A tryptophan sits on a strand of our target, a bacterial DUF1579 domain-containing protein, in a site lined with other aromatic and aliphatic side chains. Loops rich in methionine and proline border those strands. What should a nanobody offer such a surface? Every structure and binding outcome here comes from prediction, and none has been measured.

Target sequence: MPAMGPDQPRQKSKGKETVRSLGGLWTLGEGESELPDGTTGRTLMTLGFDPVKGRFVGSFIGSMMTHHWLYEGTLDETANVLTLESSGPNMMGDGAIIPYRDVITLRSPDHRILASYMPDGKGGWSEFMTAQYRRMA

Starting nanobody: EVQLVESGGGVVQPGGSLRLSCAASGSLLIFHYLYWYRQAAGIERELIATIRADGSTKYVDSVKGRFTISRDNSENTMYLQMNSLRAEDTGLYYCAAELFYLFFELKYWGQGTLVTVSS

The two are predicted to dock like this:
């Protein structure tokens, strides 16, 4: 099945991502990349910690998508694994709203792993995407 | 799993018309971008038409005014209407569908349908 290549980084155009703090309380991630039709895709991610809930909260939107992704999540005891939960259209089926998990593992200051999961239909979770990010300078 | 299957290719004379279809095994509504590509012998695959989820379209100059991309979400099918065909339109035509998760694209391809424009 050639449609899924989740272990491979994107190879088309170099995207640019900037990350900044908003008041020390929120992380803002802004991304842009070239889409196949030559237009620019833009994304915005927010992430913060809600002390009343005791959980991370955030959102993700993009100019190439219509779903408003809302996150809640937790950081493990080592502060190396952030698990974000959300819900959105079933990308492998009819578009019904299903739960998703994004697990971000920090391997070093310059190396992180993203693994994304959807329900497997049997009460468990199936990884449908993974990527490794390495900073080279 | 999403599968895309093209149909409607064939042999046609210059100046003629063909309508290609791209049927999806699931809902087209999940795809943010739908594409037609073509590949002539010895040349890299070329993106020729795009239709987005909001219905907006984009074409390369060589097909503008002659080709029309469209989608029918109730039939889970995308179309390419090709008019005023020329010999240089000969090639293998592929549909593709794309959606995005976070910073990553998920892209699906059909296997292609052959269009031959010859007298």
């Amino acid at each position: 099945m050639p449609a899924m290549g989740p272990d491979q980084p994107r190879q088309k155009s170099k995207g640019k991502e900037t990350v900044r703090s908003l008041g020390g309380l929120w992380t803002l991630g802004e991304g842009e990349s070239e889409l196949p039709d030559g237009t620019t895709g833009r994304t915005l991610m927010t992430l913060g910690f809600d002390p009343v809930k005791g959980r991370f909260v955030g959102s993700f939107i993009g100019s190439m998508m219509t779903h408003h992704w809302l996150y809640e999540g937790t950081l493990d005891e080592t502060a190396n694994v952030l698990t974000l939960e959300s819900s959105g259209p079933n990308m492998m089926g009819d578009g019904a709203i299903i739960p998703y998990r994004d697990v971000i593992t920090l391997r070093s200051p310059d190396h992180r792993i993203l693994a994304s999961y959807m329900p497997d239909g049997k009460g468990g979770w199936s990884e449908f995407m993974t990527a490794q990010y390495r900073r080279m300078a | 799993e999403v599968q895309l299957v093209e149909s409607g290719g064939g042999v046609v004379q210059p100046g003629g018309s063909l309508r290609l279809s791209c049927a999806a095994s699931g809902s087209l509504l999940i795809f943010h971008y739908l594409y037609w590509y073509r590949q002539a012998a010895g040349i890299e695959r070329e993106l020729i038409a795009t239709i987005r989820a909001d219905g907006s379209t984009k074409y390369v100059d060589s097909v503008k005014g002659r080709f029309t991309i469209s989608r029918d979400n109730s039939e889970n099918t995308m179309y390419l209407q090709m008019n005023s065909l020329r010999a240089e339109d000969t090639g293998l035509y592929y549909c593709a569908a794309e959606l995005f998760y976070l910073f990553f694209e998920l892209k699906y391809w059909g296997q292609g349908t052959l269009v031959t424009v010859s007298s």

At the start, the binder's CDR3 loop lies against the strands, CDR1 reaches target Met64 and Met91, and CDR2 meets target Asp37. We compare each mutant with the baseline, the best design so far, and keep its swaps only if it does better. Numbering runs sequentially along each chain and follows no antibody scheme.

## Y101V

Can valine stand in for Tyr101 in the binder's CDR3? With Y101V, predicted binding is reduced. The tyrosine nestles among target Trp69, Met91, Tyr100, Phe128 and Met129 and hydrogen-bonds to target Asp102. The mutant cannot be placed reliably, probably because valine is too small to fill that space.

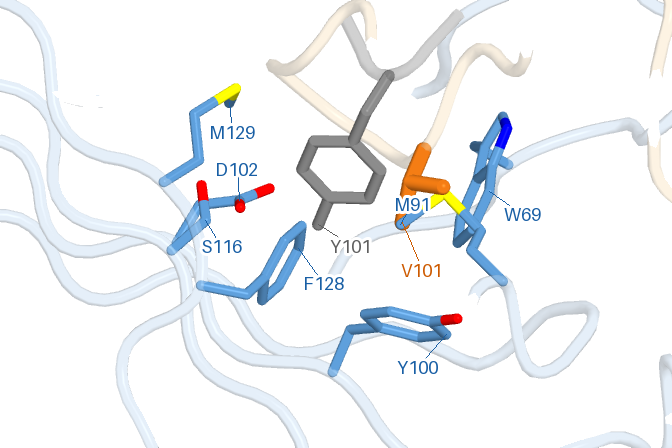
Y101V laid onto the baseline pose, with the old side chain gray, the new one orange, and target residues including Trp69, Tyr100 and Phe128 blue. These views use one predicted model apiece and draw its polar contacts as dashes; only those that persist from model to model count as bonds in the text.

## Y108N

What about asparagine for Tyr108, at the end of CDR3? Computed binding goes down with Y108N. The tyrosine only grazes target Met4, Met91 and Met92, yet without it the binder finds no dependable position. Such light contacts do not explain the loss; perhaps the ring supports CDR3 itself.

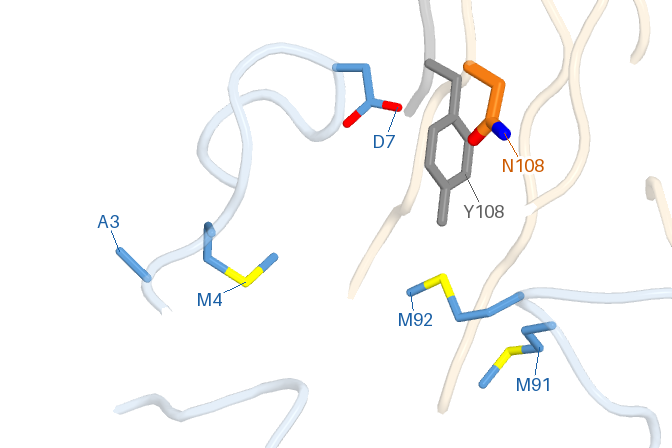
Y108N with target Met4, Met91 and Met92.

## Y35F

Does Tyr35 in CDR1 need its hydroxyl? Y35F leaves predicted binding essentially unchanged. Either ring rests on target Pro36, which suggests that the aromatic face, a common partner for proline, does the work. The baseline keeps tyrosine.

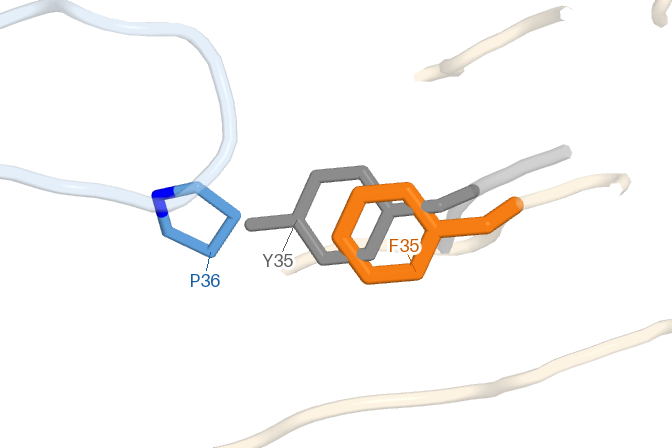
Y35F beside target Pro36.

## Y101N

How does a polar side chain fare at binder position 101? The Y101N mutant is predicted to bind worse. Asparagine could in principle replace the tyrosine's hydrogen bond to target Asp102, but no convincing complex emerges. Taken with valine, this points to a need for the large ring's packing.

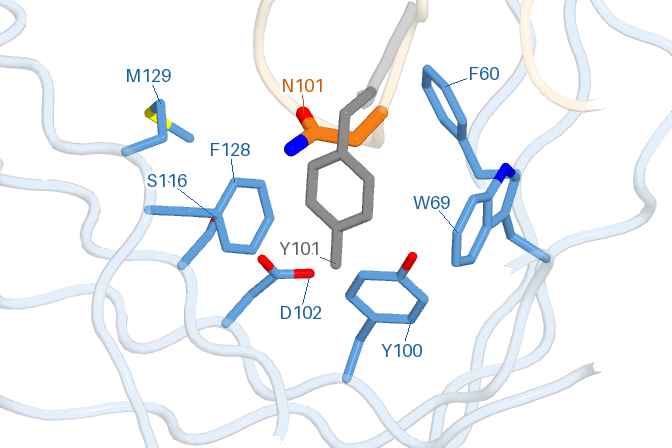
Y101N among target Trp69, Tyr100, Asp102 and Phe128.

## L28N

What happens when Leu28 in CDR1 becomes asparagine? Predicted binding is improved, and L28N enters the baseline. Leucine has no lasting partner, whereas Asn28 makes a backbone-to-backbone hydrogen bond with target Met92 and also bonds to the backbone of target Gly93. The binder shifts, bringing its Phe31 onto target Pro89 and Met91 at the cost of some CDR3 packing. A small polar residue seems to suit this loop's accessible backbone.

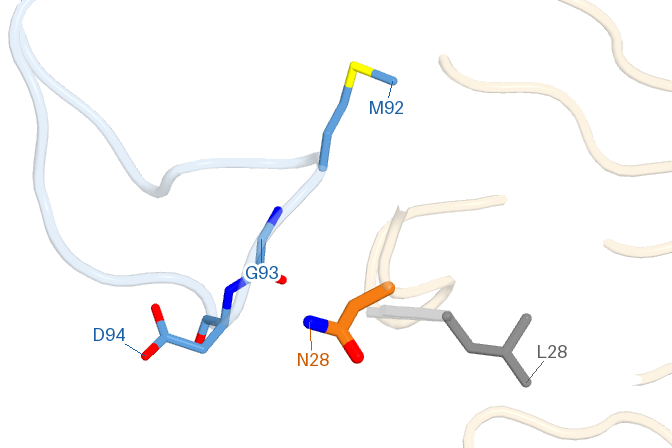
L28N near target Met92, Gly93 and Asp94, with the old binder laid onto the new pose.

## Y33I

Suppose we trade the ring of CDR1 Tyr33 for isoleucine? Computed binding holds about level, so Y33I is set aside. Packing against target Leu35 and Met64 fades to a light touch, while binder Arg52 gains a hydrogen bond to target Thr39. These changes may offset each other.

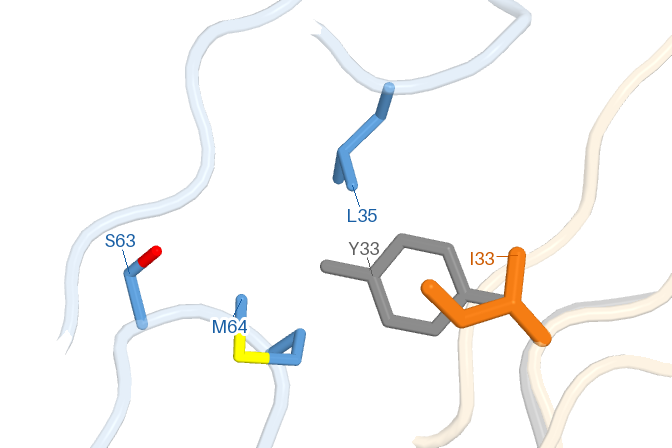
Y33I with target Leu35, Ser63 and Met64.

## L102P

What does proline do in place of Leu102, in the middle of CDR3? Computed binding goes up, and we carry L102P forward. Leucine contacts target Phe60 and Asp102; proline keeps Phe60 and picks up target Trp69. Next door, binder Phe103 leaves target Phe60 for Tyr71, Asp102 and Leu114. Proline may both fit the aromatic faces and hold the loop in a useful bend.

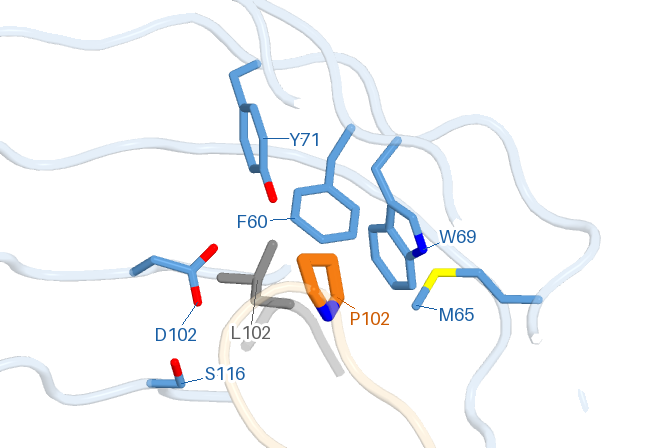
L102P among target Phe60, Trp69, Tyr71 and Asp102.

## F104H

Can histidine do the job of Phe104 in CDR3? Predicted binding is about the same with F104H, and phenylalanine stays. The smaller, more polar ring retains target Leu114 and Met129 but lets go of Ser116, Thr130 and Ala131. Those lost contacts appear dispensable here.

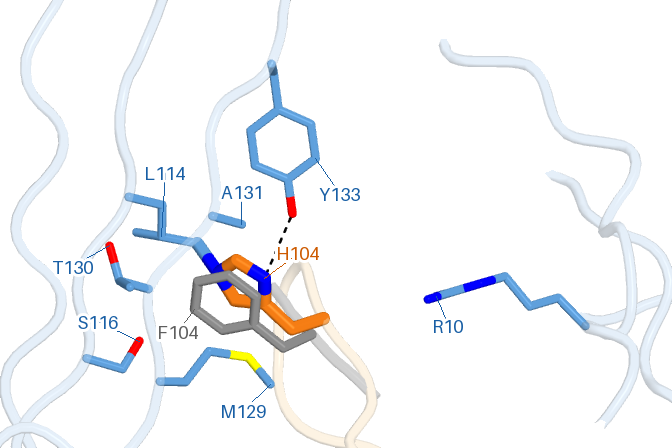
F104H with target Leu114, Ser116, Met129 and Ala131.

## K107T

And if we shorten CDR3 Lys107 to threonine? K107T makes no real difference to computed binding and is not kept. Lysine merely brushes target Ala3 and Pro36, and threonine has no consistent contact. A salt bridge between binder Glu105 and target Arg10 also disappears, apparently at little cost.

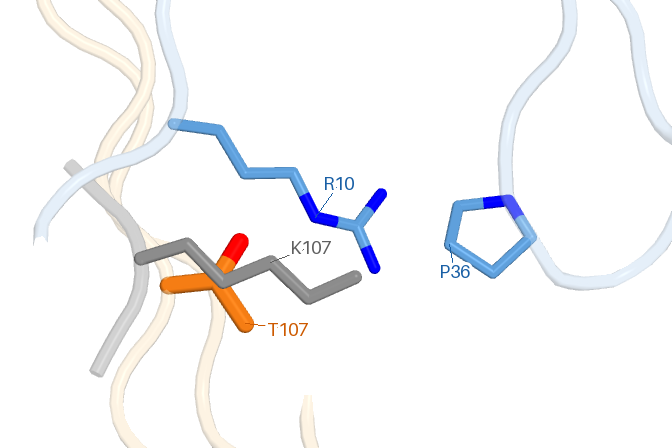
K107T near target Arg10 and Pro36.

## E98L, F100E and F104I

What comes of changing CDR3 with E98L, F100E and F104I together? Predicted binding is reduced. Leu98, like the glutamate before it, only skims the target. Binder Glu100 keeps target Met64 but loses Leu35, and binder Ile104 retains only Met129 from the phenylalanine's broad patch on the target. Removing both rings from nonpolar surroundings is a plausible cause, but we cannot blame any single swap.

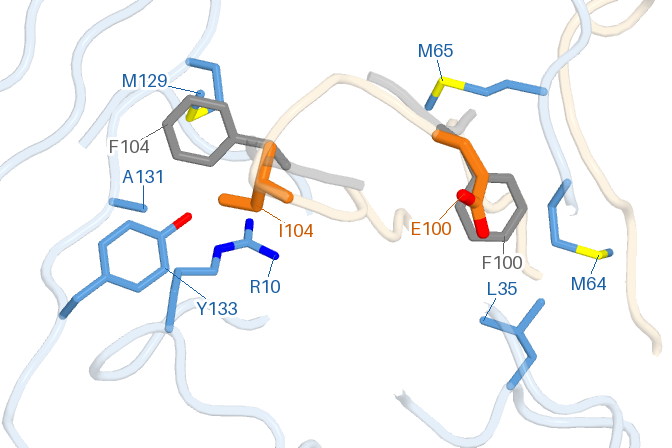
F104I and F100E with target Leu35, Met64, Met129 and Ala131.

## Y33I with Pro102

How does isoleucine at CDR1 position 33 fare now that the binder carries Pro102? This Y33I mutant is predicted to bind better and becomes the baseline. Tyrosine rests on target Met64, while isoleucine just grazes it and target Leu35. Binder Pro102 gains target Tyr71, but hydrogen bonds vanish between binder Asn28 and target Gly93, and between binder Tyr101 and target Asp102. The contacts offer no clear explanation, though the result suggests that a swap's value depends on its background.

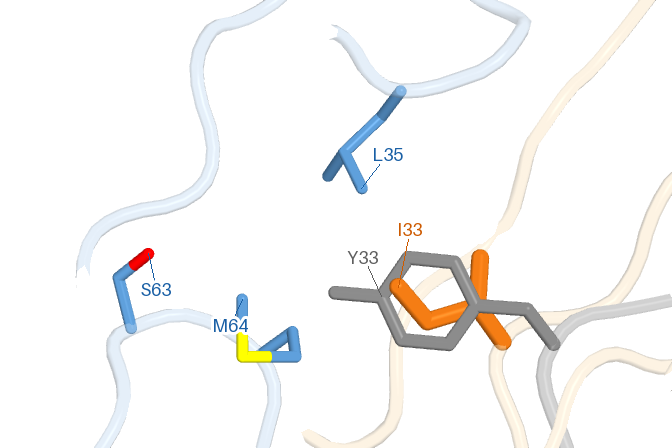
Y33I alongside target Leu35, Ser63 and Met64.

## P102K

What if Pro102 in the binder's CDR3 gives way to lysine? P102K sends computed binding down. Lysine keeps the proline's target partners, Phe60, Trp69 and Tyr71, and even adds a hydrogen bond to target Ser86 and a salt bridge to target Asp102. These may not repay the cost of stripping water from a charge and loosening the loop.

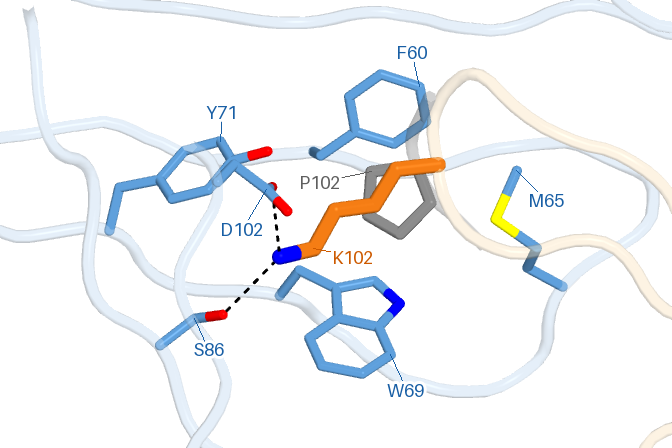
P102K with target Phe60, Trp69, Tyr71, Ser86 and Asp102.

## F100M

Is methionine interchangeable with the binder's Phe100 in CDR3? No, F100M is predicted to bind worse. Phenylalanine spans target Leu35 and Met64, whereas methionine holds only Met64, just as glutamate does. A broad, rigid ring seems to bridge this patch better than a flexible chain.

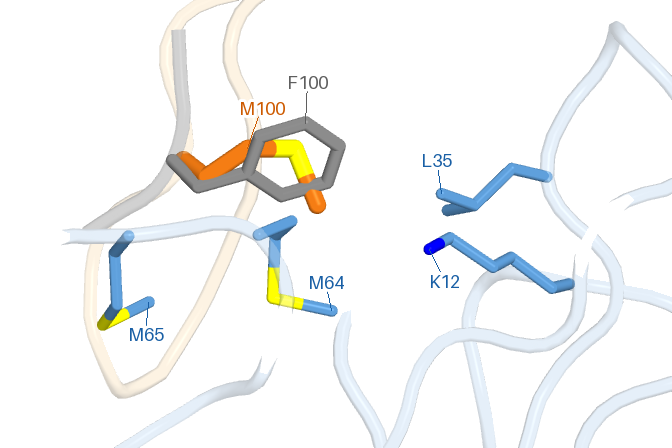
F100M near target Leu35, Met64 and Met65.

## H32Y, E98L and L106M

What comes of combining H32Y in CDR1 with E98L and L106M in CDR3? Predicted binding is improved, and all three join the baseline. Where His32 brushes target Met91, Tyr32 hydrogen-bonds to its backbone. Leu98 lies against target Pro36 as glutamate does, but without the charge. Met106 keeps target Met92, gives up Pro9, and reaches Pro6, Phe128 and Met129. Each change could help, but none is tested alone.

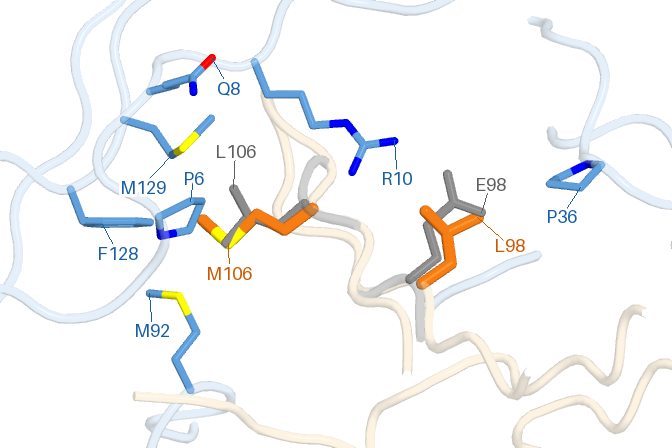
L106M and E98L with target Pro6, Pro36, Met92, Phe128 and Met129.

## Y32L

How much changes if the new Tyr32 in CDR1 becomes leucine? Computed binding stays about where it is with Y32L, so tyrosine remains. Leucine loses the hydrogen bond to target Met91 and finds no regular partner, while binder Gly26 gains a backbone bond with target Gly93. The tyrosine's bond therefore looks replaceable.

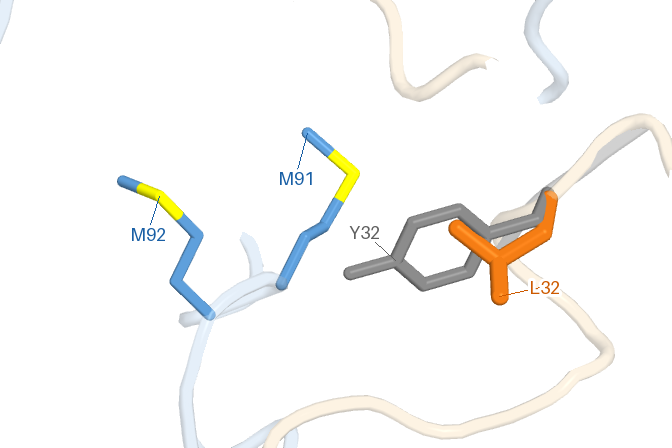
Y32L beside target Met91 and Met92.

## Y35A, F104Y and K107E

Where does Y35A in CDR1 take us, together with F104Y and K107E in CDR3? Predicted binding is sharply reduced. Ala35 no longer reaches target Pro36, and Tyr104 keeps target Ser116 and Met129 but loses Leu114, Thr130 and Ala131. Binder Glu107 gains a salt bridge to target Arg10, while binder Thr50 loses its hydrogen bond to target Asp37. The losses presumably outweigh the new charge pair, though each swap's share is unknown.

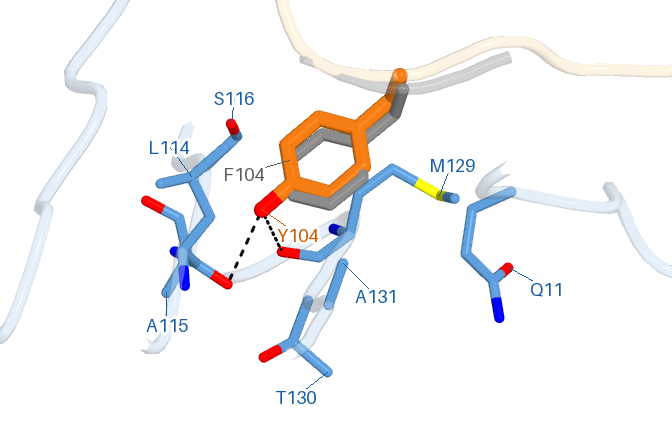
F104Y among target Leu114, Ser116, Met129 and Ala131.

## Y32I

Does isoleucine behave like leucine at CDR1 position 32? No, the Y32I mutant is predicted to bind far worse. Ile32 abandons the tyrosine's bond to target Met91 and settles against target Met64 and Thr66. The binder shifts, with its Ser27 sliding toward target Gly93 and Asp94 and its Phe31 leaving target Pro89. Since leucine loses the same bond harmlessly, the likelier cause is isoleucine's branching next to the backbone, which may reshape CDR1.

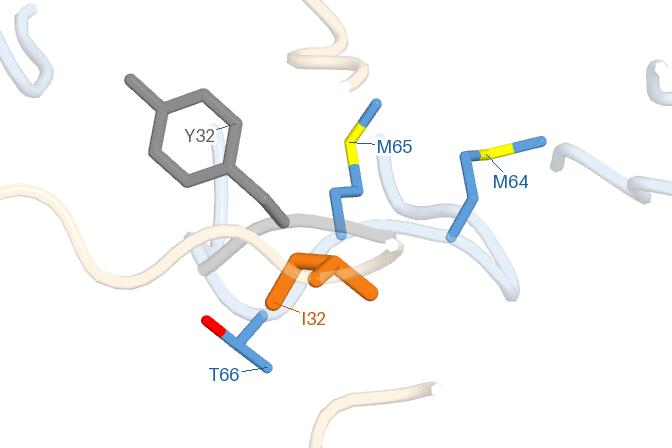
Y32I near target Met64, Met65 and Thr66, with the old binder laid onto the new pose.

## What this target wants

The best design carries L28N, H32Y, Y33I, E98L, L102P and L106M. Its interface is modelled with confidence, and it is predicted to bind far better than the start.

Final nanobody: EVQLVESGGGVVQPGGSLRLSCAASGSNLIFYILYWYRQAAGIERELIATIRADGSTKYVDSVKGRFTISRDNSENTMYLQMNSLRAEDTGLYYCAALLFYPFFEMKYWGQGTLVTVSS

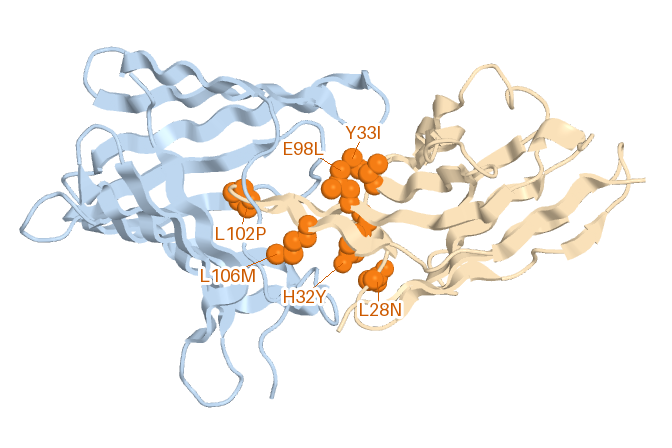
The whole final complex, with the target pale blue, the binder pale orange, and side chains that differ from the start as orange spheres.

The predictions favor a run of rings in the binder's CDR3: Phe100 across target Leu35 and Met64, Tyr101 among target Trp69, Met91 and Phe128, and Pro102 against target Phe60, Trp69 and Tyr71. Binder Phe103 and Phe104 extend the packing around target Leu114, with histidine tolerated at 104. The binder's nonpolar Leu98 and Met106 are favored as a set with Tyr32.

Around this core, they favor an aromatic ring at binder position 35 against target Pro36, asparagine at 28, although its initial contacts do not persist, and isoleucine at 33 once Pro102 is present. Binder Ser27 and Tyr32 bond to the backbone of target Met91, while binder Thr50, Arg52 and Lys58, never varied here, supply polar partners for target Asp37.

On the binder, the predictions argue against shrinking Tyr101 or Tyr108, a flexible chain at 100, lysine at 102 and isoleucine at 32. Neither mutant that adds a salt bridge improves computed binding, so preserving ring packing and loop shape looks like the better priority.